Client: The target is a bacterial thiamine-monophosphate kinase. Where does my 91-residue minibinder sit on it?

Target sequence: MMSSPEDSGGGSGGKGRGEFGLIAELFAPLAIGHPGALHLKDDAAILSLPKGYRLVATTDAVVAGVHFLPDDPPDLVAKKAVRVNLSDVAAMGAEPMGILVAACFPKEGGEAWIEAFARGLSEDVHAYNCPVLGGDTVATPGPATITVTALGCAPAGGELRRDGAKEGDVLMVTGTLGDAALGLKVCRGDPALAGLSETHKAFLMDRYRLPRPRVSFGPVLSGMARSCLDVSDGLIGDLKHICENSHLGAEVDLEALPLSDAARAALDAAPVLLGSVLCGGDDYELLFTLPEERVEQVRAAAVRCGLTATPIGRMVAGSEVFVRRGAGPAEPFAGGTSWSHY

Starting binder: MTFEEKIERAAENGATAEELMKIADSILRKYLKSVVLSSYDPSEEDMALHREGRAFLYAEDPTPESVVALARRIAENGSPEVLEMLKAVAS

Computed backbone of the complex, before any changes:
Amino acid sequence: MMSSPEDSGGGSGGKGRGEFGLIAELFAPLAIGHPGALHLKDDAAILSLPKGYRLVATTDAVVAGVHFLPDDPPDLVAKKAVRVNLSDVAAMGAEPMGILVAACFPKEGGEAWIEAFARGLSEDVHAYNCPVLGGDTVATPGPATITVTALGCAPAGGELRRDGAKEGDVLMVTGTLGDAALGLKVCRGDPALAGLSETHKAFLMDRYRLPRPRVSFGPVLSGMARSCLDVSDGLIGDLKHICENSHLGAEVDLEALPLSDAARAALDAAPVLLGSVLCGGDDYELLFTLPEERVEQVRAAAVRCGLTATPIGRMVAGSEVFVRRGAGPAEPFAGGTSWSHY
Amino acid sequence: MTFEEKIERAAENGATAEELMKIADSILRKYLKSVVLSSYDPSEEDMALHREGRAFLYAEDPTPESVVALARRIAENGSPEVLEMLKAVAS
Repeated sequence: MMSSPEDSGGGSGGKGRGEFGLIAELFAPLAIGHPGALHLKDDAAILSLPKGYRLVATTDAVVAGVHFLPDDPPDLVAKKAVRVNLSDVAAMGAEPMGILVAACFPKEGGEAWIEAFARGLSEDVHAYNCPVLGGDTVATPGPATITVTALGCAPAGGELRRDGAKEGDVLMVTGTLGDAALGLKVCRGDPALAGLSETHKAFLMDRYRLPRPRVSFGPVLSGMARSCLDVSDGLIGDLKHICENSHLGAEVDLEALPLSDAARAALDAAPVLLGSVLCGGDDYELLFTLPEERVEQVRAAAVRCGLTATPIGRMVAGSEVFVRRGAGPAEPFAGGTSWSHY
Repeated sequence: MTFEEKIERAAENGATAEELMKIADSILRKYLKSVVLSSYDPSEEDMALHREGRAFLYAEDPTPESVVALARRIAENGSPEVLEMLKAVAS
């Protein structure tokens, strides 16, 4: 609920409006031009699904000290909160339609924190053409907590699911893996990464703070991919969800992993960081499966969306995830634990 | 400016197939958002045309000529309501 009873009394030009008046002024423009948002003046928004489409809804919370660093800039906190939810919508093959934002703001941050947060939110509302449809704001003595619910739509039967992979399918991933997990280590001053160039450190920290949800590509995969999810808790852990839901195993070729220059430099300096690449969180790339004959079409479509999609393995009989190095033997994965935000 | 006119003008100005595809896809995405966030209820035929247009942009390797032809086909076959909404989101 973005509106507040206290907001209705303005008009004399006073500076005495509270945080609710400020939030209403900053958030109301984010709904302009979208009649279903009802100018953020009603108890809810109204959505009309066209025939042959289904609603996709997802929600996630980001908590200071858990999903973002307490000192992260508030504009980037807003963007991350939005983007992790847009990634889920993309992973379903859906077009995002709008968001609801429920924000628990830290009292100590004051108006400057809220103003920065609203600027970041505004930038992503415009960048993804994904209006704010409503929400609520409260002050908290506890850590900042931002919950976003994202709504999208997809053609009925075109939704991408985790269950649908077939034996022999190619396993593909967008973008590069491990950057965010390594970026968090850089933010925390991990000695293993101290020797990286400042350019590589900045790239990795940016990938942690600002996911790149594949909003333009998710809907393209509808009808082409057999299964899909976004990588949020680590490649291996999330791949196991496809395996479980499809009743298959998988083989991953470690030599095929798409790695950024910064991640390669990190692995050269400290090869043990491969565990972070495979099992660390916050990639927000799309992991999907498809028949071999569609691979080249999908790679071309990814390029037209401004990104890469890379084959990294195959779905196999059984229930296990295996890893190998090129032509070497496939071995059951016995690496570290999956990333946890708990 | 109509959806068709915007695509045609960009093509006349030397836009690549990729640039034209990006413009067309952006407008078609905005149209879907406008439908969902409004009281407008398009026919099944109008939504099939929209889905076909989006699928075309990614199913083949488009050329500037093929993206212009898609825009013209949408202009010829869209209902007046669809064309008006496309015009609104194209501006």

Consultant: On a patch of strands, loops and helices, where the target's nonpolar L47, P50, Y53, M97 and P131 lie alongside its charged K51, E95 and R304. The binder meets it mainly with helices 2 and 3. All structures and binding effects here are computed, not measured.

Client: With the starting binder as parent, is L37F a gain-of-affinity substitution?

Consultant: No, predicted affinity is about unchanged, so the parent stays. In helix 2, L37 rests against target H34 and P131 and makes a backbone hydrogen bond with G36. Phenylalanine spreads across target G36, L47, P131 and L133 but gives up that bond and the H34 contact, perhaps an even trade.

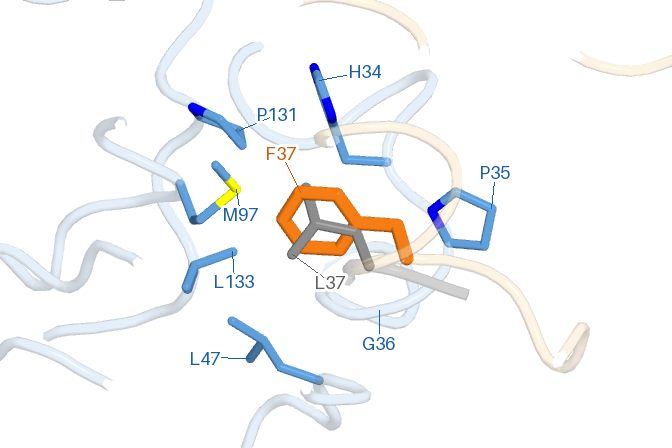
L37F near target H34, G36, L47, P131 and L133, with the old side chain gray, the new one orange and target residues blue. Each close-up shows one of several predicted models, with close polar atoms joined by dashes; the text follows the consensus of the predictions, so the two can differ.

Client: Could R54S cost the binder some of its grip?

Consultant: Yes, the predicted grip loosens sharply. R54, in helix 3, forms a salt bridge with target E95. Serine has neither arginine's reach nor its charge, and either loss might explain why the variant has no reliable placement on the target.

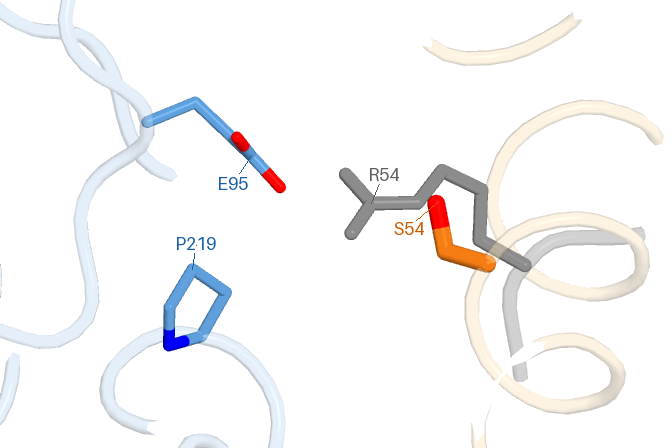
R54S with target E95 and P219.

Client: Is the V35Y variant a stronger or weaker binder than the parent?

Consultant: Much weaker, by prediction. V35 in helix 2 sits against target P50. With tyrosine no convincing complex emerges, possibly because the ring is too large for that space.

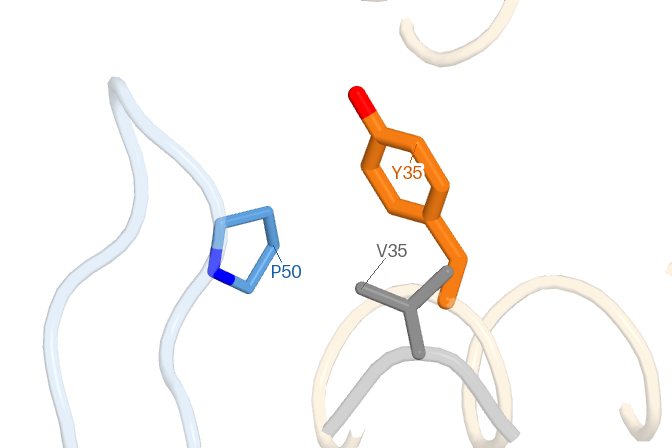
V35Y overlaid on the parent's pose, beside target P50.

Client: Can you tell me whether L37V improves or worsens binding?

Consultant: It greatly worsens predicted binding, and the binder's position becomes uncertain. Valine is shorter and branches next to the backbone, so it may miss leucine's contacts with target H34 and P131 or unsettle the helix end.

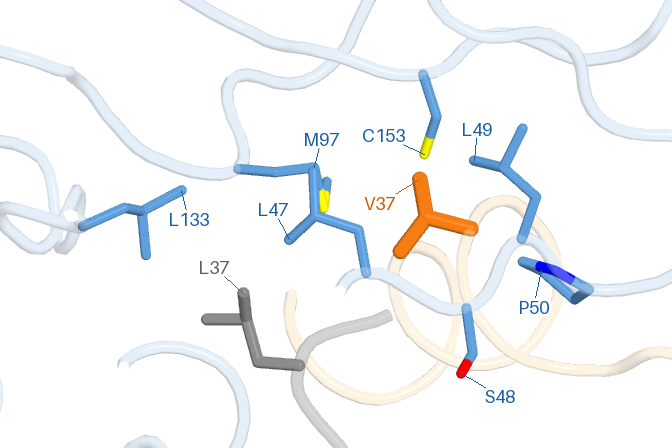
L37V overlaid on the parent's pose, near target L47, M97 and L133.

Client: Do V36L, L37S, M47D and R51Q undermine what the parent already does well?

Consultant: Yes, severely, in the prediction. The parent's V36 and L37 cover target L47, M97, H34 and P131, while its M47 and R51 both lean on target Y53. The variant finds no settled fit. Polar replacements may suit this largely nonpolar surface poorly, but no single substitution can be blamed.

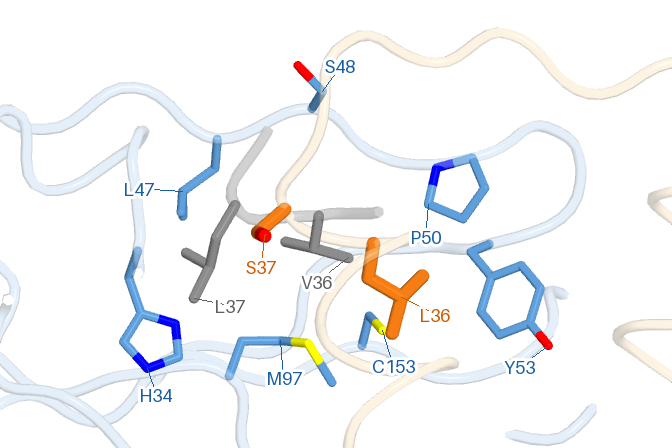
V36L and L37S overlaid on the parent's pose, near target H34, L47 and M97.

Client: Does M21F bring a gain in affinity?

Consultant: Yes, predicted affinity improves, and this variant becomes the parent. Both side chains reach from helix 2 to target R304, but a flat aromatic ring plausibly suits arginine's charged group better. Binder P62 now touches that arginine too.

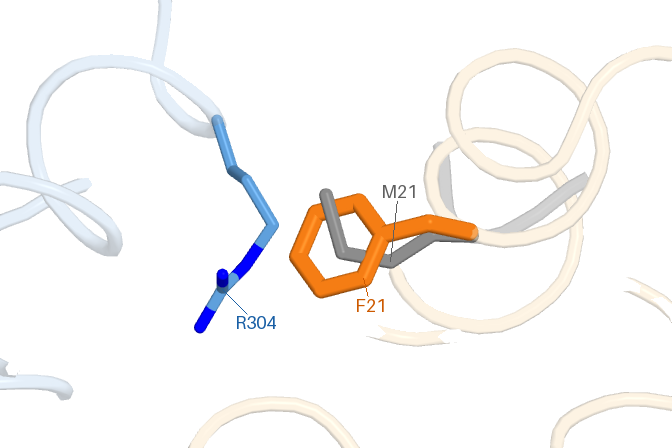
M21F beside target R304.

Client: Could H50F loosen the binder's hold?

Consultant: No, the modelled hold stays about the same, and the parent is kept. Either ring at this helix 3 position only grazes target Y53, so there seems little to gain or lose.

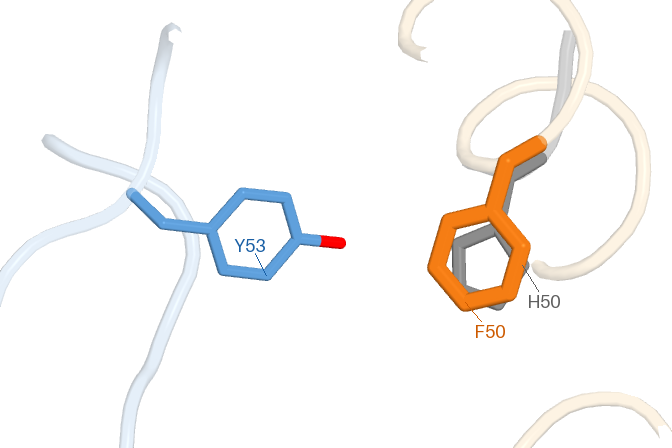
H50F beside target Y53.

Client: Is the variant with V36L, Y40R, E44R and R51N stronger or weaker than the parent?

Consultant: It is predicted to be far weaker, with no dependable docking. Binder E44 pairs with target K51, which arginine could repel. The binder's V36 and R51 contacts are also at stake, while its Y40 has no lasting partner. These effects cannot be separated.

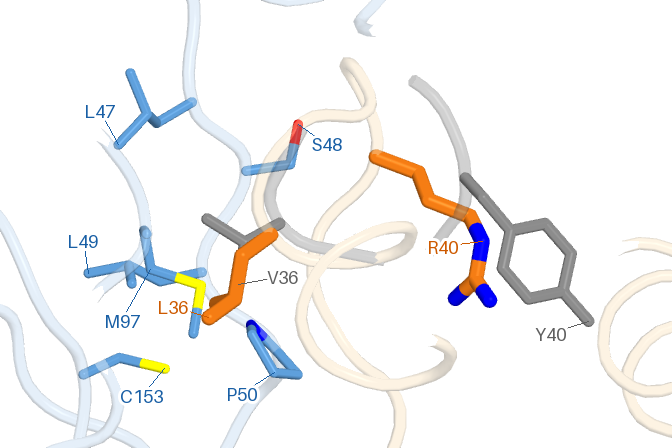
V36L and Y40R overlaid on the parent's pose, near target L47, P50 and M97.

Client: Does pairing L37F with E60L improve or worsen binding?

Consultant: It improves predicted binding, and both are carried forward. F37 again covers target G36, L47, P131 and L133. In the loop after helix 3, E60 only brushes target R304, whereas leucine settles against target Q297, and binder L57 gains a backbone hydrogen bond to target R304. Since L37F alone is neutral in the starting binder, E60L may be the difference, though it is not tested alone.

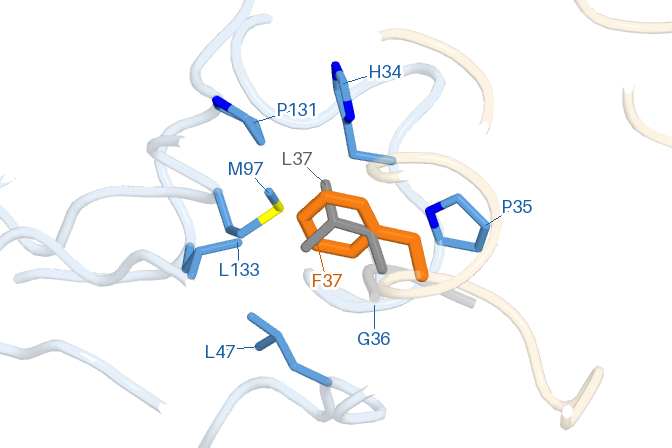
L37F among target G36, L47, P131 and L133.

Client: Would K33G, F37N, D41E and R51P undermine this parent?

Consultant: Yes, predicted binding falls steeply, leaving no clear bound arrangement. The binder loses K33's hydrogen bonds to the target backbone at P96, Y128 and N129, along with its own F37 ring and R51 packing. Glycine and proline may also destabilize the helices. D41E keeps the charge that pairs with target K51, but individual effects are unknown.

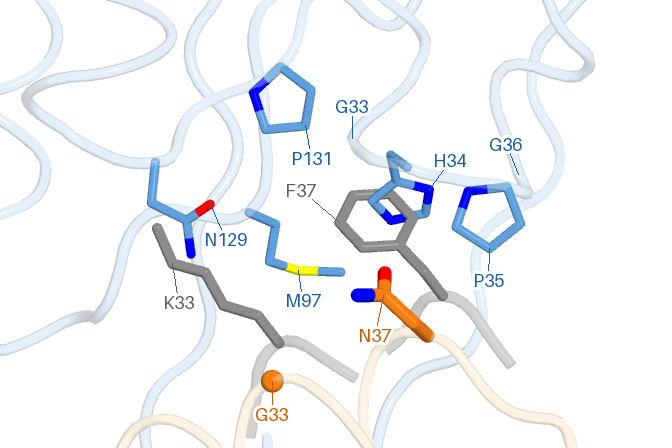
F37N and K33G near target H34, M97, N129 and P131.

Client: Do Y31F, S34E, P62L and V67I add up to a gain in affinity?

Consultant: Yes, computed affinity rises, and all four join the parent. Only loop position 62 steadily touches the target, lying against its R304 as either proline or leucine. Positions 31 and 34 are in helix 2, and 67 is in helix 4. The contacts do not explain the gain.

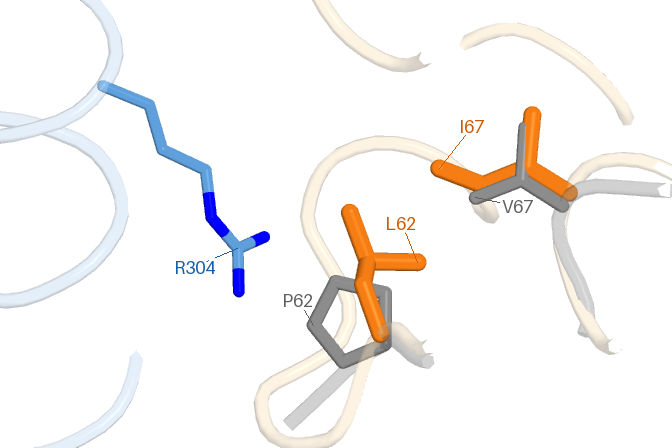
P62L and V67I with target R304.

Client: Could L57N cost some grip?

Consultant: Yes, the expected grip is far looser, and the binder cannot be placed with confidence. L57, in helix 3, bonds to target R304 through its backbone, which asparagine could also do. Perhaps leucine's side chain supports the local fold that positions this bond.

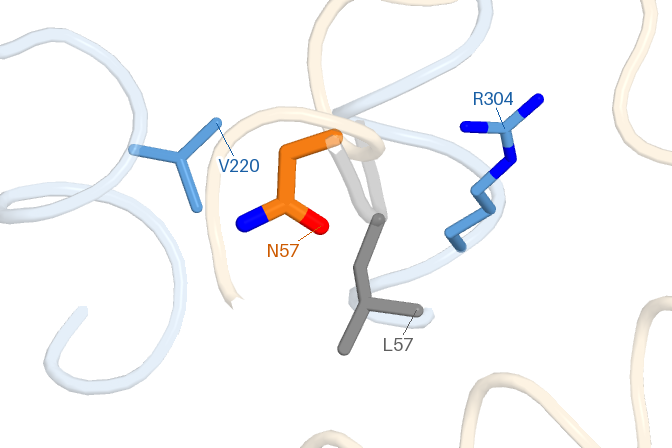
L57N overlaid on the parent's pose, near target V220 and R304.

Client: Do D41F, R51D, R54A and L57A make a stronger or weaker binder?

Consultant: A much weaker one in the prediction, without a well-defined complex. Binder D41 and R54 can no longer form salt bridges to target K51 and E95, and a short acid replaces the arginine lying along target Y53 and P155. Any of these, or the trimmed binder L57, could contribute.

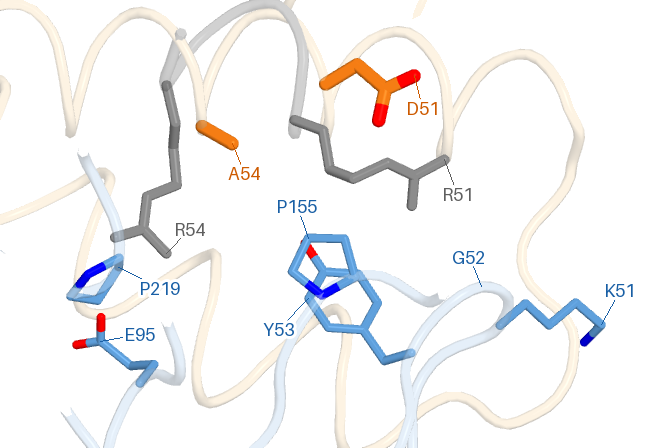
R51D and R54A overlaid on the parent's pose, near target Y53, E95 and P155.

Client: Can you tell me whether V36M, E44D, Y58R and A59E improve or worsen binding?

Consultant: They worsen modelled binding greatly. Binder Y58 lies across target V220, A301, R304 and C305; arginine keeps only V220 of these, though it bonds to the target backbone. The shorter D44 scarcely reaches target K51, M36 trades target L47 for C153, and E59 retains its backbone bond to target R304. Lost aromatic packing is one plausible cause.

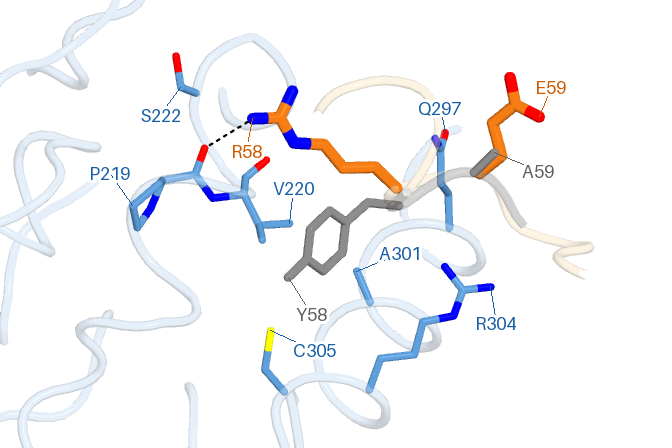
Y58R and A59E near target V220, A301, R304 and C305.

Client: Do V36P and R54M undermine the parent's strengths?

Consultant: No, the variant is predicted to keep pace, though it is not adopted. P36 still touches target L47 and M97 and keeps the backbone bond with S48. Binder positions 54 and 29 lose their salt bridges to target E95, but binder K33 gains one. So the R54 bridge is dispensable here, perhaps because lysine compensates or because methionine, unlike serine, preserves a long side chain.

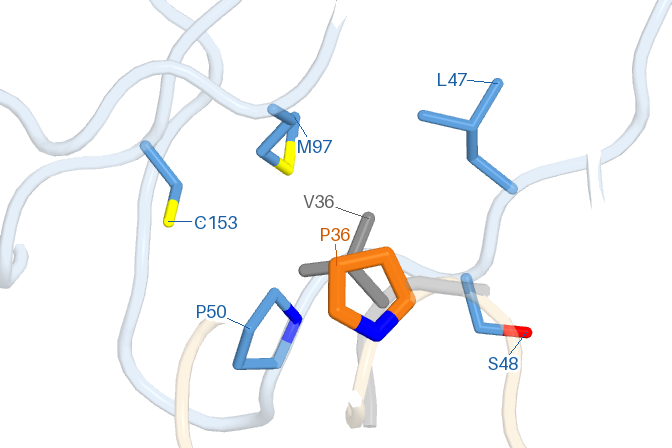
V36P near target L47, S48 and M97.

Client: Is F21I with R54E a gain-of-affinity pair?

Consultant: No, it sharply reduces predicted affinity. Isoleucine loses the ring's contact with target R304, and binder L62 loses its contact there too. Glutamate removes the salt bridge to target E95 and may repel it. Either substitution could account for the drop.

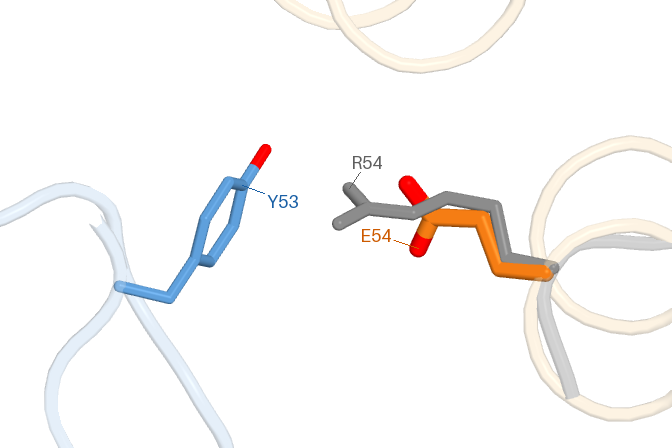
R54E near target Y53, with the parent overlaid on the variant's pose.

Client: Could F21Y and F37S weaken the grip?

Consultant: Yes, the computed grip loosens. Y21 still meets target R304, but S37 exchanges the ring's broad nonpolar contact for a backbone bond with target G36. Binder Y58 also slips off target A301, R304 and C305. Lost packing is a likely reason, though neither substitution is isolated.

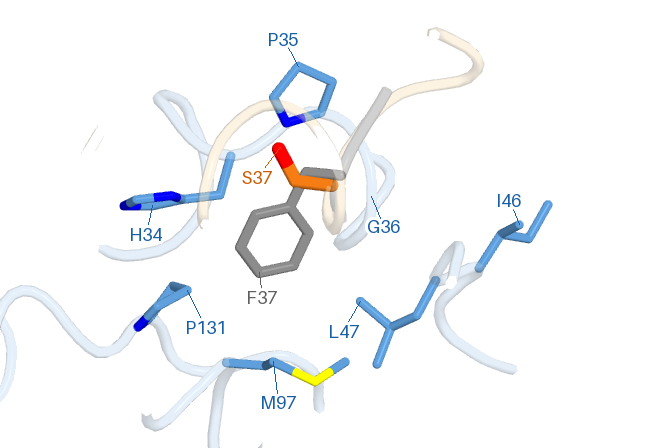
F37S near target H34, G36, L47, M97 and P131.

Client: Which design comes out best overall?

Consultant: The one carrying M21F, Y31F, S34E, L37F, E60L, P62L and V67I. It is predicted to bind far better than the start, with a confidently modelled interface.

Its sequence: MTFEEKIERAAENGATAEELFKIADSILRKFLKEVVFSSYDPSEEDMALHREGRAFLYALDLTPESIVALARRIAENGSPEVLEMLKAVAS

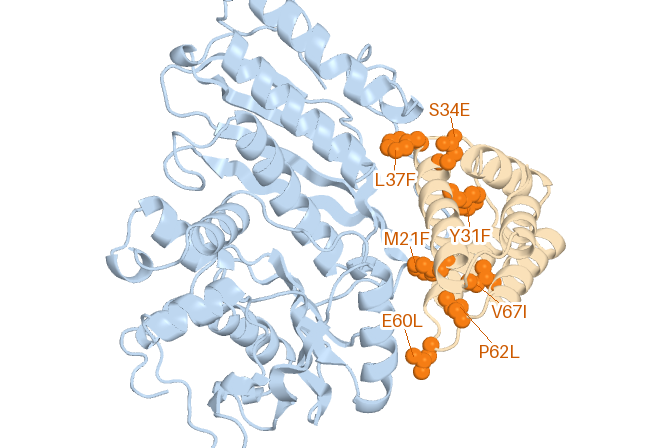
The final complex, with the target pale blue, the binder pale orange and side chains that differ from the start as orange spheres.

Client: What does this target want from a binder?

Consultant: The predictions favor nonpolar side chains along helix 2: L32 against target Y53, compact V35 against target P50, V36 over target L47 and M97, and phenylalanine or leucine at 37 toward target P131. From helix 3, M47 and R51 also cover target Y53.

Around target R304, they favor an aromatic ring at binder position 21 and leucine at 57, with Y58, L60 and L62 packing along the same target helix. Complementary charges complete the fit: the binder's acidic D41 and E44 face target K51, and its basic R29 and R54 face target E95, although binder K33 may stand in.

They disfavor tyrosine at binder position 35, small or polar residues at 37, serine at 54 and asparagine at 57. Reversing the charge at 44 or 54 and replacing the ring at 58 also look risky, though that evidence comes only from combined substitutions.